# A nanobody against a bacterial DUF86 domain-containing protein

The starting nanobody sits across two helical stretches of its target, a bacterial DUF86 domain-containing protein, and a loop adjoining the first. The structures and binding effects described here may be plausible, but all are computed, not measured.

Target: MVPLGIDREKIALQLERLEEYLKELEDIKERFKKGEEDKALLPAVERLLQITTEECLNIGSHLIAGLGLKRADTYKEVFVRLKDAGIISGKLGTVMEEFASFRNRLVHLYYEVSRKEIISKLEETGFLREFAQQILAYLEKNQT

Starting nanobody: EVQLVESGGGLVQAGGSLRLSCVASGIDDDLYLMAWYRQPPGNERDWVATIWGDDTYYADSVKGRFTVSRDNAKNTLYLQMNSLEPEDTATYYCWDYIYEIWGQGTLVTVSS

A model of the two together, with the target as the first chain:
């Protein structure tokens, strides 16, 4: 099968949306640091963690199809394919797999996800920014 | 049942020091995200300091003078208060964000 190529306008929009979600997560992190007690904050974090991880998956799937990489049959495999292709680092790939697993638990097994786990994942969203950075670095190196 | 009990408040002269304790009971795990607040007489409760995992954050008014720490073996959160000023006079509360519970408070009075 001939690779479809990367739609650079679509990837740019996806990365822009990812940045918007990360800014919202960071704003909420600052509110938690100051002990803000708004009961809406944790549900917002849960939703943002889910959709932010999904946006990373969408970007990864776009690259897999556009570069003709081996198909990913699971969310974790999306990040395995990116890692194996050298698009993201091995350490980041492992962390992104953990985010994929966490997203699946939020969607399917939410009663097993504790407040502490949600807050711990919020603390780790800097790795989602690193994902965006490594994707951008890859795209810059592989222009034209 | 989770409870937070503050202690260590009292009367101290300006320039002095106090260490507050917040003992948590009924908690099976580490004190992961907790904060100190204070309520000056006749005023709203103000944020003082937060401990989140291994990181600490402070309100500008106390930065450099107060230090938050914890001892998970004792299930206790601490607030070390140095160079106290009359404006630090307040009832001090601890807050656990995971369990969403306040302590009862401990009064600190700083005389000039």
């Amino acid at each position: 099968m001939v690779p479809l190529g990367i739609d650079r306008e679509k990837i740019a929009l996806q990365l822009e949306r990812l940045e918007e979600y990360l800014k919202e997560l960071e704003d909420i992190k600052e509110r938690f640091k100051k002990g803000e007690e708004d009961k809406a904050l944790l549900p917002a974090v849960e939703r943002l963690l889910q959709i932010t991880t999904e946006e990373c998956l969408n970007i990864g799937s776009h690259l897999i199809a556009g570069l003709g990489l081996k198909r990913a049959d699971t969310y974790k495999e999306v990040f395995v394919r990116l890692k194996d292709a050298g698009i993201i680092s091995g350490k980041l790939g492992t962390v992104m797999e953990e985010f994929a697993s966490f997203r699946n638990r939020l969607v399917h097994l939410y009663y097993e996800v504790s407040r502490k786990e949600i807050i711990s994942k919020l603390e780790e969203t800097g790795f989602l920014r690193e994902f965006a950075q490594q994707i951008l670095a890859y795209l810059e190196k592989n222009q034209t | 049942e989770v409870q937070l009990v503050e202690s260590g408040g009292g009367l101290v002269q300006a320039g002095g020091s106090l260490r507050l304790s917040c003992v948590a009971s009924g908690i099976d795990d580490d004190l992961y995200l907790m904060a100190w607040y204070r309520q000056p007489p006749g005023n709203e409760r103000d944020w003082v300091a937060t401990i989140w995992g291994d990181d600490t954050y402070y309100a500008d008014s106390v930065k450099g003078r107060f230090t938050v720490s914890r001892d998970n073996a004792k299930n206790t959160l601490y607030l070390q208060m140095n160079s106290l000023e009359p404006e630090d006079t307040a009832t001090y509360y601890c807050w656990d964000y995971i369990y969403e519970i306040w302590g009862q408070g401990t009064l600190v009075t700083v005389s000039s």

Numbering is sequential along each chain, not by an antibody scheme. The binder's Trp52, in CDR2, bridges the helices, touching target Lys29, Phe32 and Lys33 on one side and Ile119, Leu122 and Glu123 on the other. CDR1 leans on the second helix, while CDR3 and the framework meet the target's Gly35–Glu37 loop. Each mutant is compared with the baseline, the best design so far.

## CDR2 and CDR3

Thr50→Asp/Ile98→Gln is predicted to impair binding severely. Binder Thr50 lies against target Lys33 and hydrogen-bonds to its backbone, while Ile98 rests on target Arg115 and Lys116. Both replacements are more polar and may suit the hydrocarbon stems of these side chains poorly, but the mutant has no reliable pose to check.

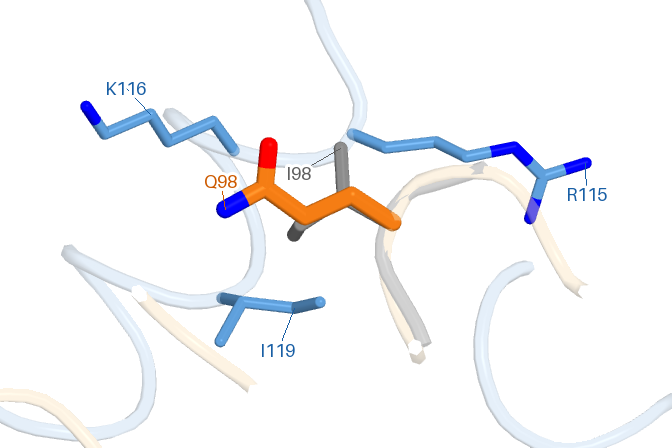
Ile98→Gln overlaid on the earlier pose near target Arg115, Lys116 and Ile119, with the old side chain gray, the new one orange and target residues blue. The close-ups each come from a single predicted structure, whose polar contacts are dashed; the discussion ignores those that don't recur across predictions.

Tyr57→Arg/Glu100→Asp ranks lower. Binder Tyr57 packs against target Lys33, whereas Glu100 only grazes target Arg115. Arginine could repel that lysine, though the placement is uncertain and either substitution may be responsible.

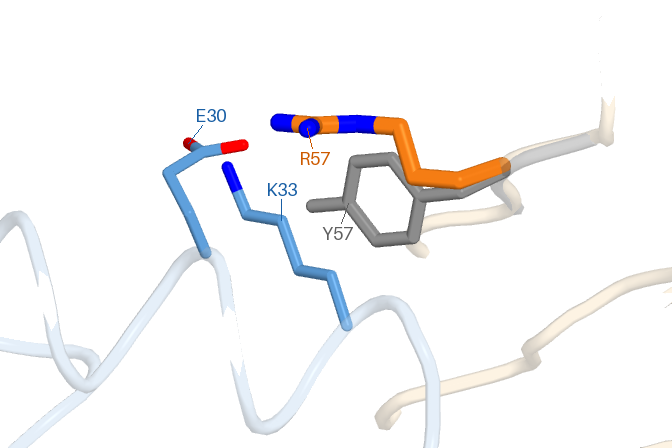
Tyr57→Arg overlaid on the earlier pose, beside target Glu30 and Lys33.

Tyr57→Phe/Tyr97→Trp also ranks below the baseline. Binder Tyr97 contacts target Phe32 and Glu36 and hydrogen-bonds to the latter's backbone. Both positions stay aromatic but lose their hydroxyls, and 97 grows bulkier. With no dependable pose, the cause stays open.

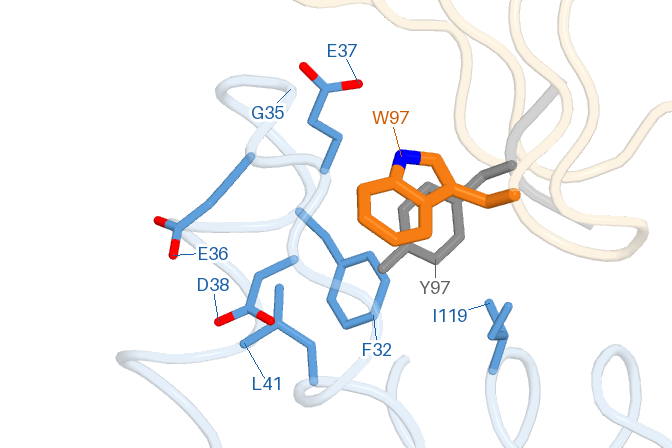
Tyr97→Trp beside target Phe32, the Gly35–Asp38 loop, Leu41 and Ile119.

Tyr97→His/Glu100→Gln is predicted to improve binding. His97 preserves the tyrosine's contacts and adds target Gly35. Gln100 settles against target Lys39, and binder Tyr32 picks up target Ser120. Removing a negative charge near the acidic loop may help, although the two substitutions cannot be separated. Both enter the baseline.

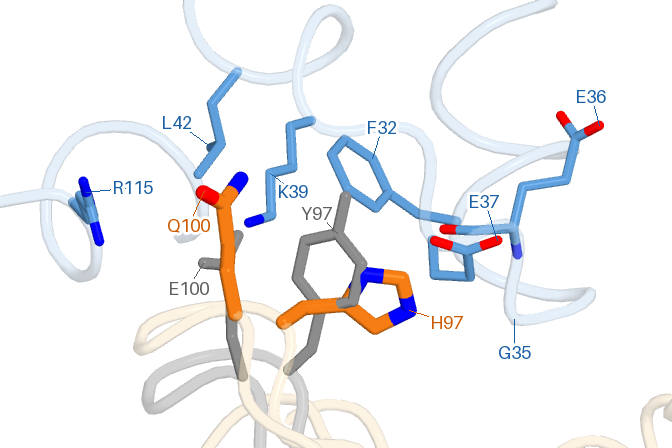
Tyr97→His/Glu100→Gln with target Phe32, Gly35–Glu37, Lys39, Leu42 and Arg115.

Tyr57→Leu ranks far lower, and no convincing pose emerges. This lone substitution suggests that the tyrosine against target Lys33 supplies more than hydrophobicity. Since the phenylalanine-containing mutant also fell, the hydroxyl may matter as well as the ring.

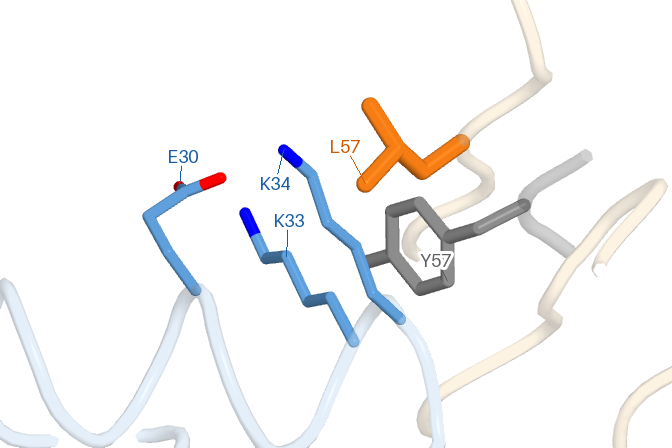
Tyr57→Leu near target Glu30, Lys33 and Lys34.

## CDR1 and the surface between the helices

With Asp29→Tyr/Trp52→His, the ranking drops sharply. Binder Asp29 only brushes target Lys116, but Trp52 spans both helices. Histidine probably cannot cover as much surface, though the pose is unresolved and Tyr29 may also contribute.

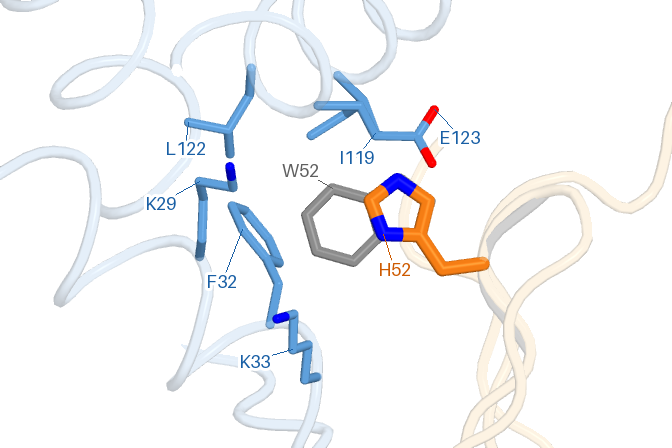
Trp52→His overlaid on the earlier pose among target Lys29, Phe32, Lys33, Ile119, Leu122 and Glu123.

Tyr32→Asn/Gln100→Asp is predicted to impair binding. Binder Tyr32 lies along target Lys116, Ile119 and Ser120 and hydrogen-bonds to Glu123, whereas the shorter asparagine hardly reaches the helix. Asp100 forms a salt bridge with target Lys39 but sits near the like-charged Glu37. Lost packing and repulsion could each outweigh the new attraction.

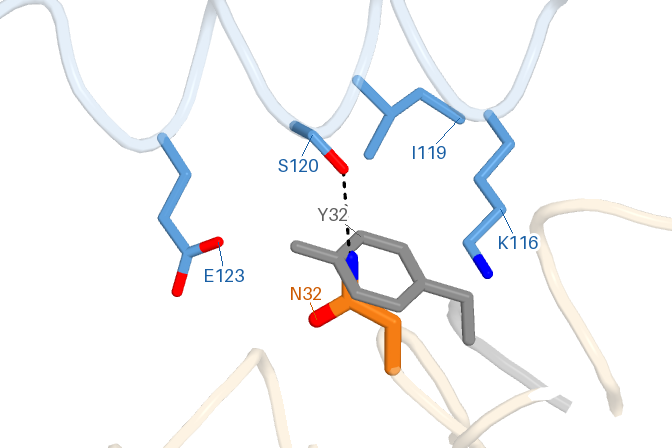
Tyr32→Asn beside target Lys116, Ile119, Ser120 and Glu123.

Leu33→Thr/Tyr99→Leu falls far down the ranking and cannot be placed with confidence. Binder Leu33 covers target Phe32 and Ile119, a hydrophobic patch that small, polar threonine may leave exposed. Tyr99 scarcely meets target Arg115, but could support the shape of CDR3.

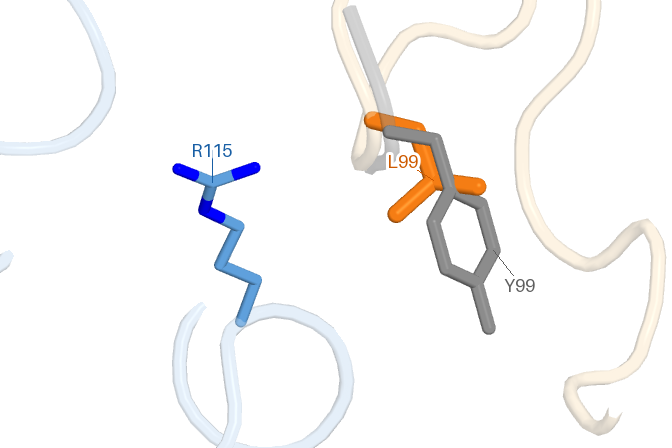
Tyr99→Leu overlaid on the earlier pose, next to target Arg115.

Tyr32→Ile leaves predicted binding about unchanged. Isoleucine keeps only the contact with target Lys116. Elsewhere, binder Asp29 gains a salt bridge to that lysine, and framework Tyr37 and Trp47 gain hydrogen bonds to the target backbone, perhaps compensating. The bond to target Glu123 thus appears dispensable, though the baseline retains Tyr32.

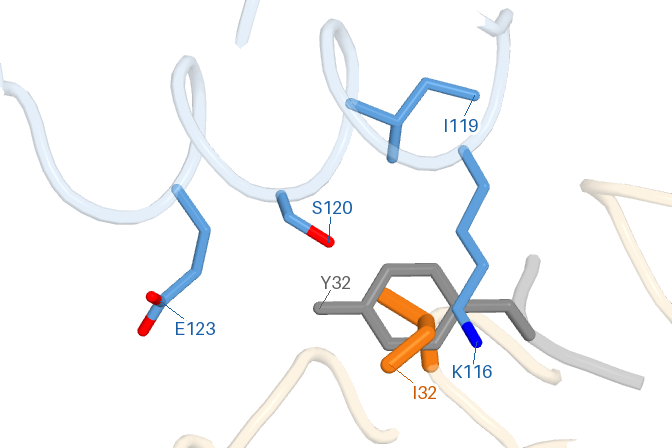
Tyr32→Ile with target Lys116, Ile119, Ser120 and Glu123.

For Tyr32→Gly/Thr50→Val, the prediction is greatly impaired binding, without a trustworthy pose. Glycine removes the side chain lying on the second helix and may loosen CDR1. Valine matches threonine's shape but lacks a hydroxyl to offer the backbone of target Lys33. Either loss could matter.

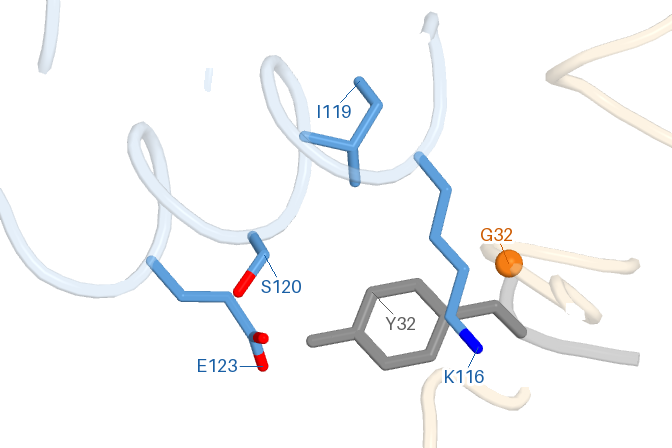
Tyr32→Gly overlaid on the earlier pose, facing target Lys116, Ile119, Ser120 and Glu123.

Leu33→Tyr ranks higher and is carried forward. The ring still covers target Phe32 and Ile119, and the residue now hydrogen-bonds to the Phe32 backbone. Tyrosine seems suited to a hydrophobic patch edged by exposed backbone. Binder His97 also gains hydrogen bonds with target Glu37 and Arg115, while Tyr32 loses its hold on target Ile119 and Glu123.

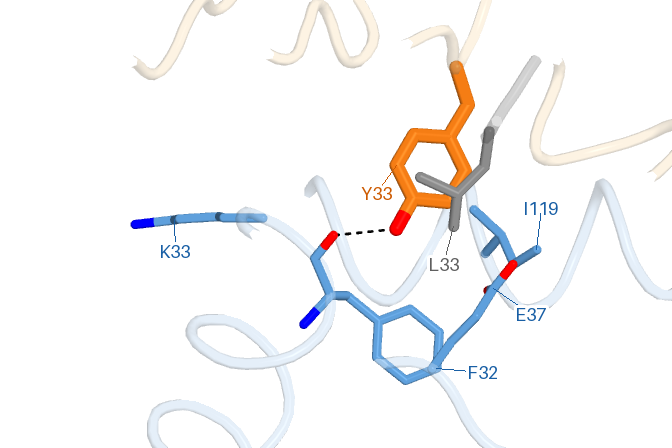
Leu33→Tyr beside target Phe32, Lys33, Glu37 and Ile119.

Asp55→Arg/Ile98→Val is predicted to impair binding greatly. Binder Asp55 sits near the like-charged target Glu123. Arginine turns this into a salt bridge, but approaches the positive target Lys29, trading one repulsion for another. Val98 makes a backbone hydrogen bond with target Arg115 yet loses isoleucine's packing on Lys116 and Ile119, which may also be costly.

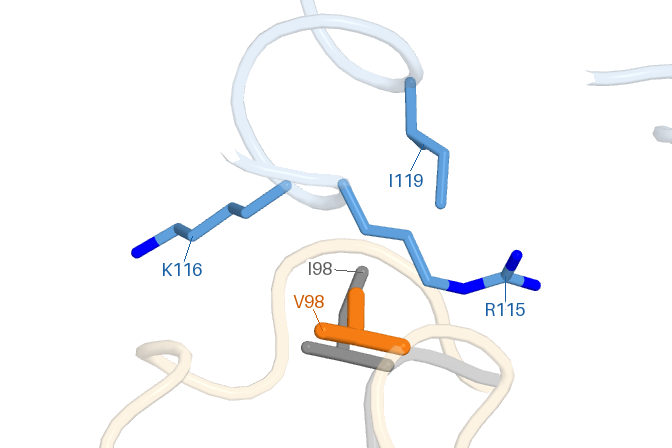
Ile98→Val with target Arg115, Lys116 and Ile119.

Tyr33→Leu/Trp52→Tyr ranks lower. Leu33 gives up the hydrogen bond to target Phe32. Tyr52 bonds to the backbone of target Ile119 but no longer reaches Lys29 or Leu122. Undoing the favorable substitution at 33 could explain the drop by itself, so the cost of the smaller ring is unclear.

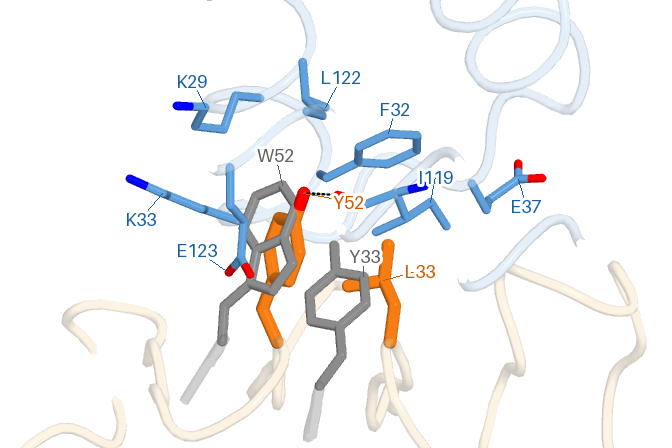
Trp52→Tyr/Tyr33→Leu among target Lys29, Phe32, Lys33, Glu37, Ile119, Leu122 and Glu123.

## The CDR1 edge and the acidic loop

Asp29→Tyr on its own ranks much lower. In this baseline, binder Asp29 makes a backbone hydrogen bond with target Lys116, while tyrosine finds no lasting contact. Losing that bond and a negative charge near the lysine may contribute, but the contacts hardly explain so large a fall.

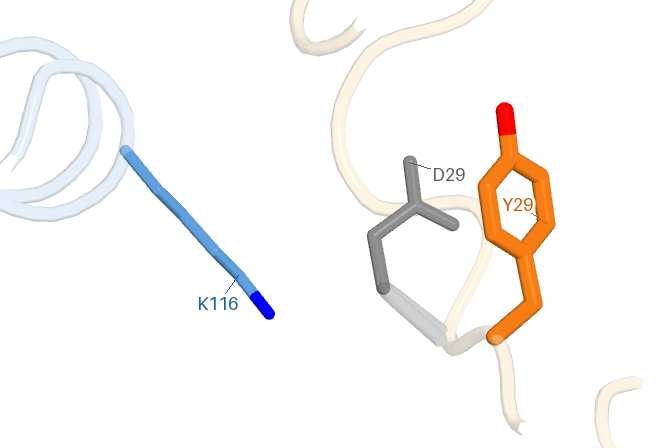
Asp29→Tyr near target Lys116.

Asp29→Tyr/His97→Tyr is predicted to improve binding, and both substitutions are kept. Tyr29 again has no stable partner. Tyr97, however, nestles among target Phe32, Glu36–Lys39, Leu42 and Ile119 and hydrogen-bonds to the Asp38 backbone, a much broader fit than histidine's. Binder Tyr33 adds a bond to the target Glu36 backbone, and Tyr32 regains target Ile119 and Glu123.

Comparison with the preceding mutant points to Tyr97 as the source of the gain. The starting design has this residue too, with narrower contacts, so its fit apparently depends on its neighbors.

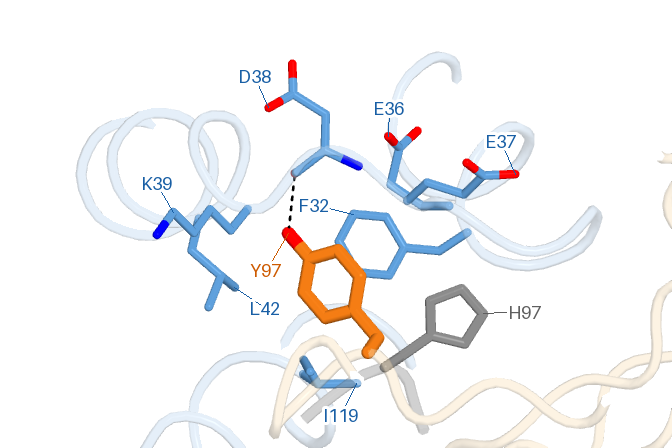
His97→Tyr, with the old binder overlaid on the new pose, among target Phe32, Glu36–Lys39, Leu42 and Ile119.

## The whole interface

This last mutant is the best overall. It ranks far above the start, has a confidently predicted interface, and differs from the start by Asp29→Tyr/Leu33→Tyr/Glu100→Gln.

Final nanobody: EVQLVESGGGLVQAGGSLRLSCVASGIDYDLYYMAWYRQPPGNERDWVATIWGDDTYYADSVKGRFTVSRDNAKNTLYLQMNSLEPEDTATYYCWDYIYQIWGQGTLVTVSS

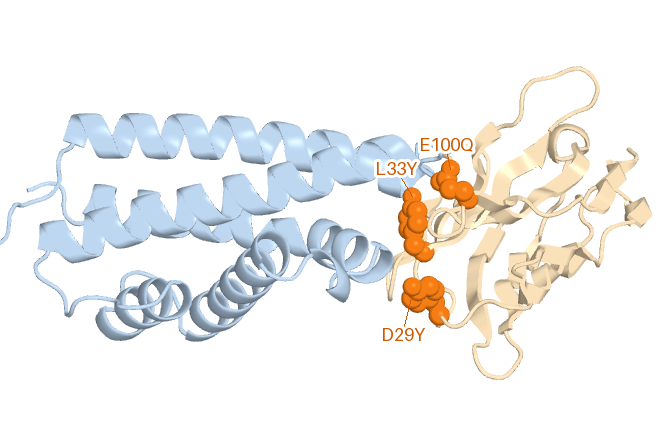
The final complex, with the target pale blue, the binder pale orange and side chains that differ from the start as orange spheres.

The predictions favor large aromatics around target Phe32 and Ile119: binder Trp52 across the helices, with Tyr33 and Tyr97 combining packing and hydrogen bonds to the target backbone. Target Lys33 appears best served by binder Tyr57 and Thr50, and target Lys116 by the packing of Ile98 and a salt bridge from Asp30. Position 32 accepts tyrosine or isoleucine, and neutral Gln100 sits well beside the acidic loop. Tyr29 shows no benefit of its own.

The clearest substitutions to avoid are leucine at 57 and tyrosine at 29 while 97 is histidine. Paired substitutions also caution, less conclusively, against shrinking binder residues 33, 52 or 98, putting glycine or asparagine at 32, replacing Thr50, or adding a salt bridge that brings a like charge close.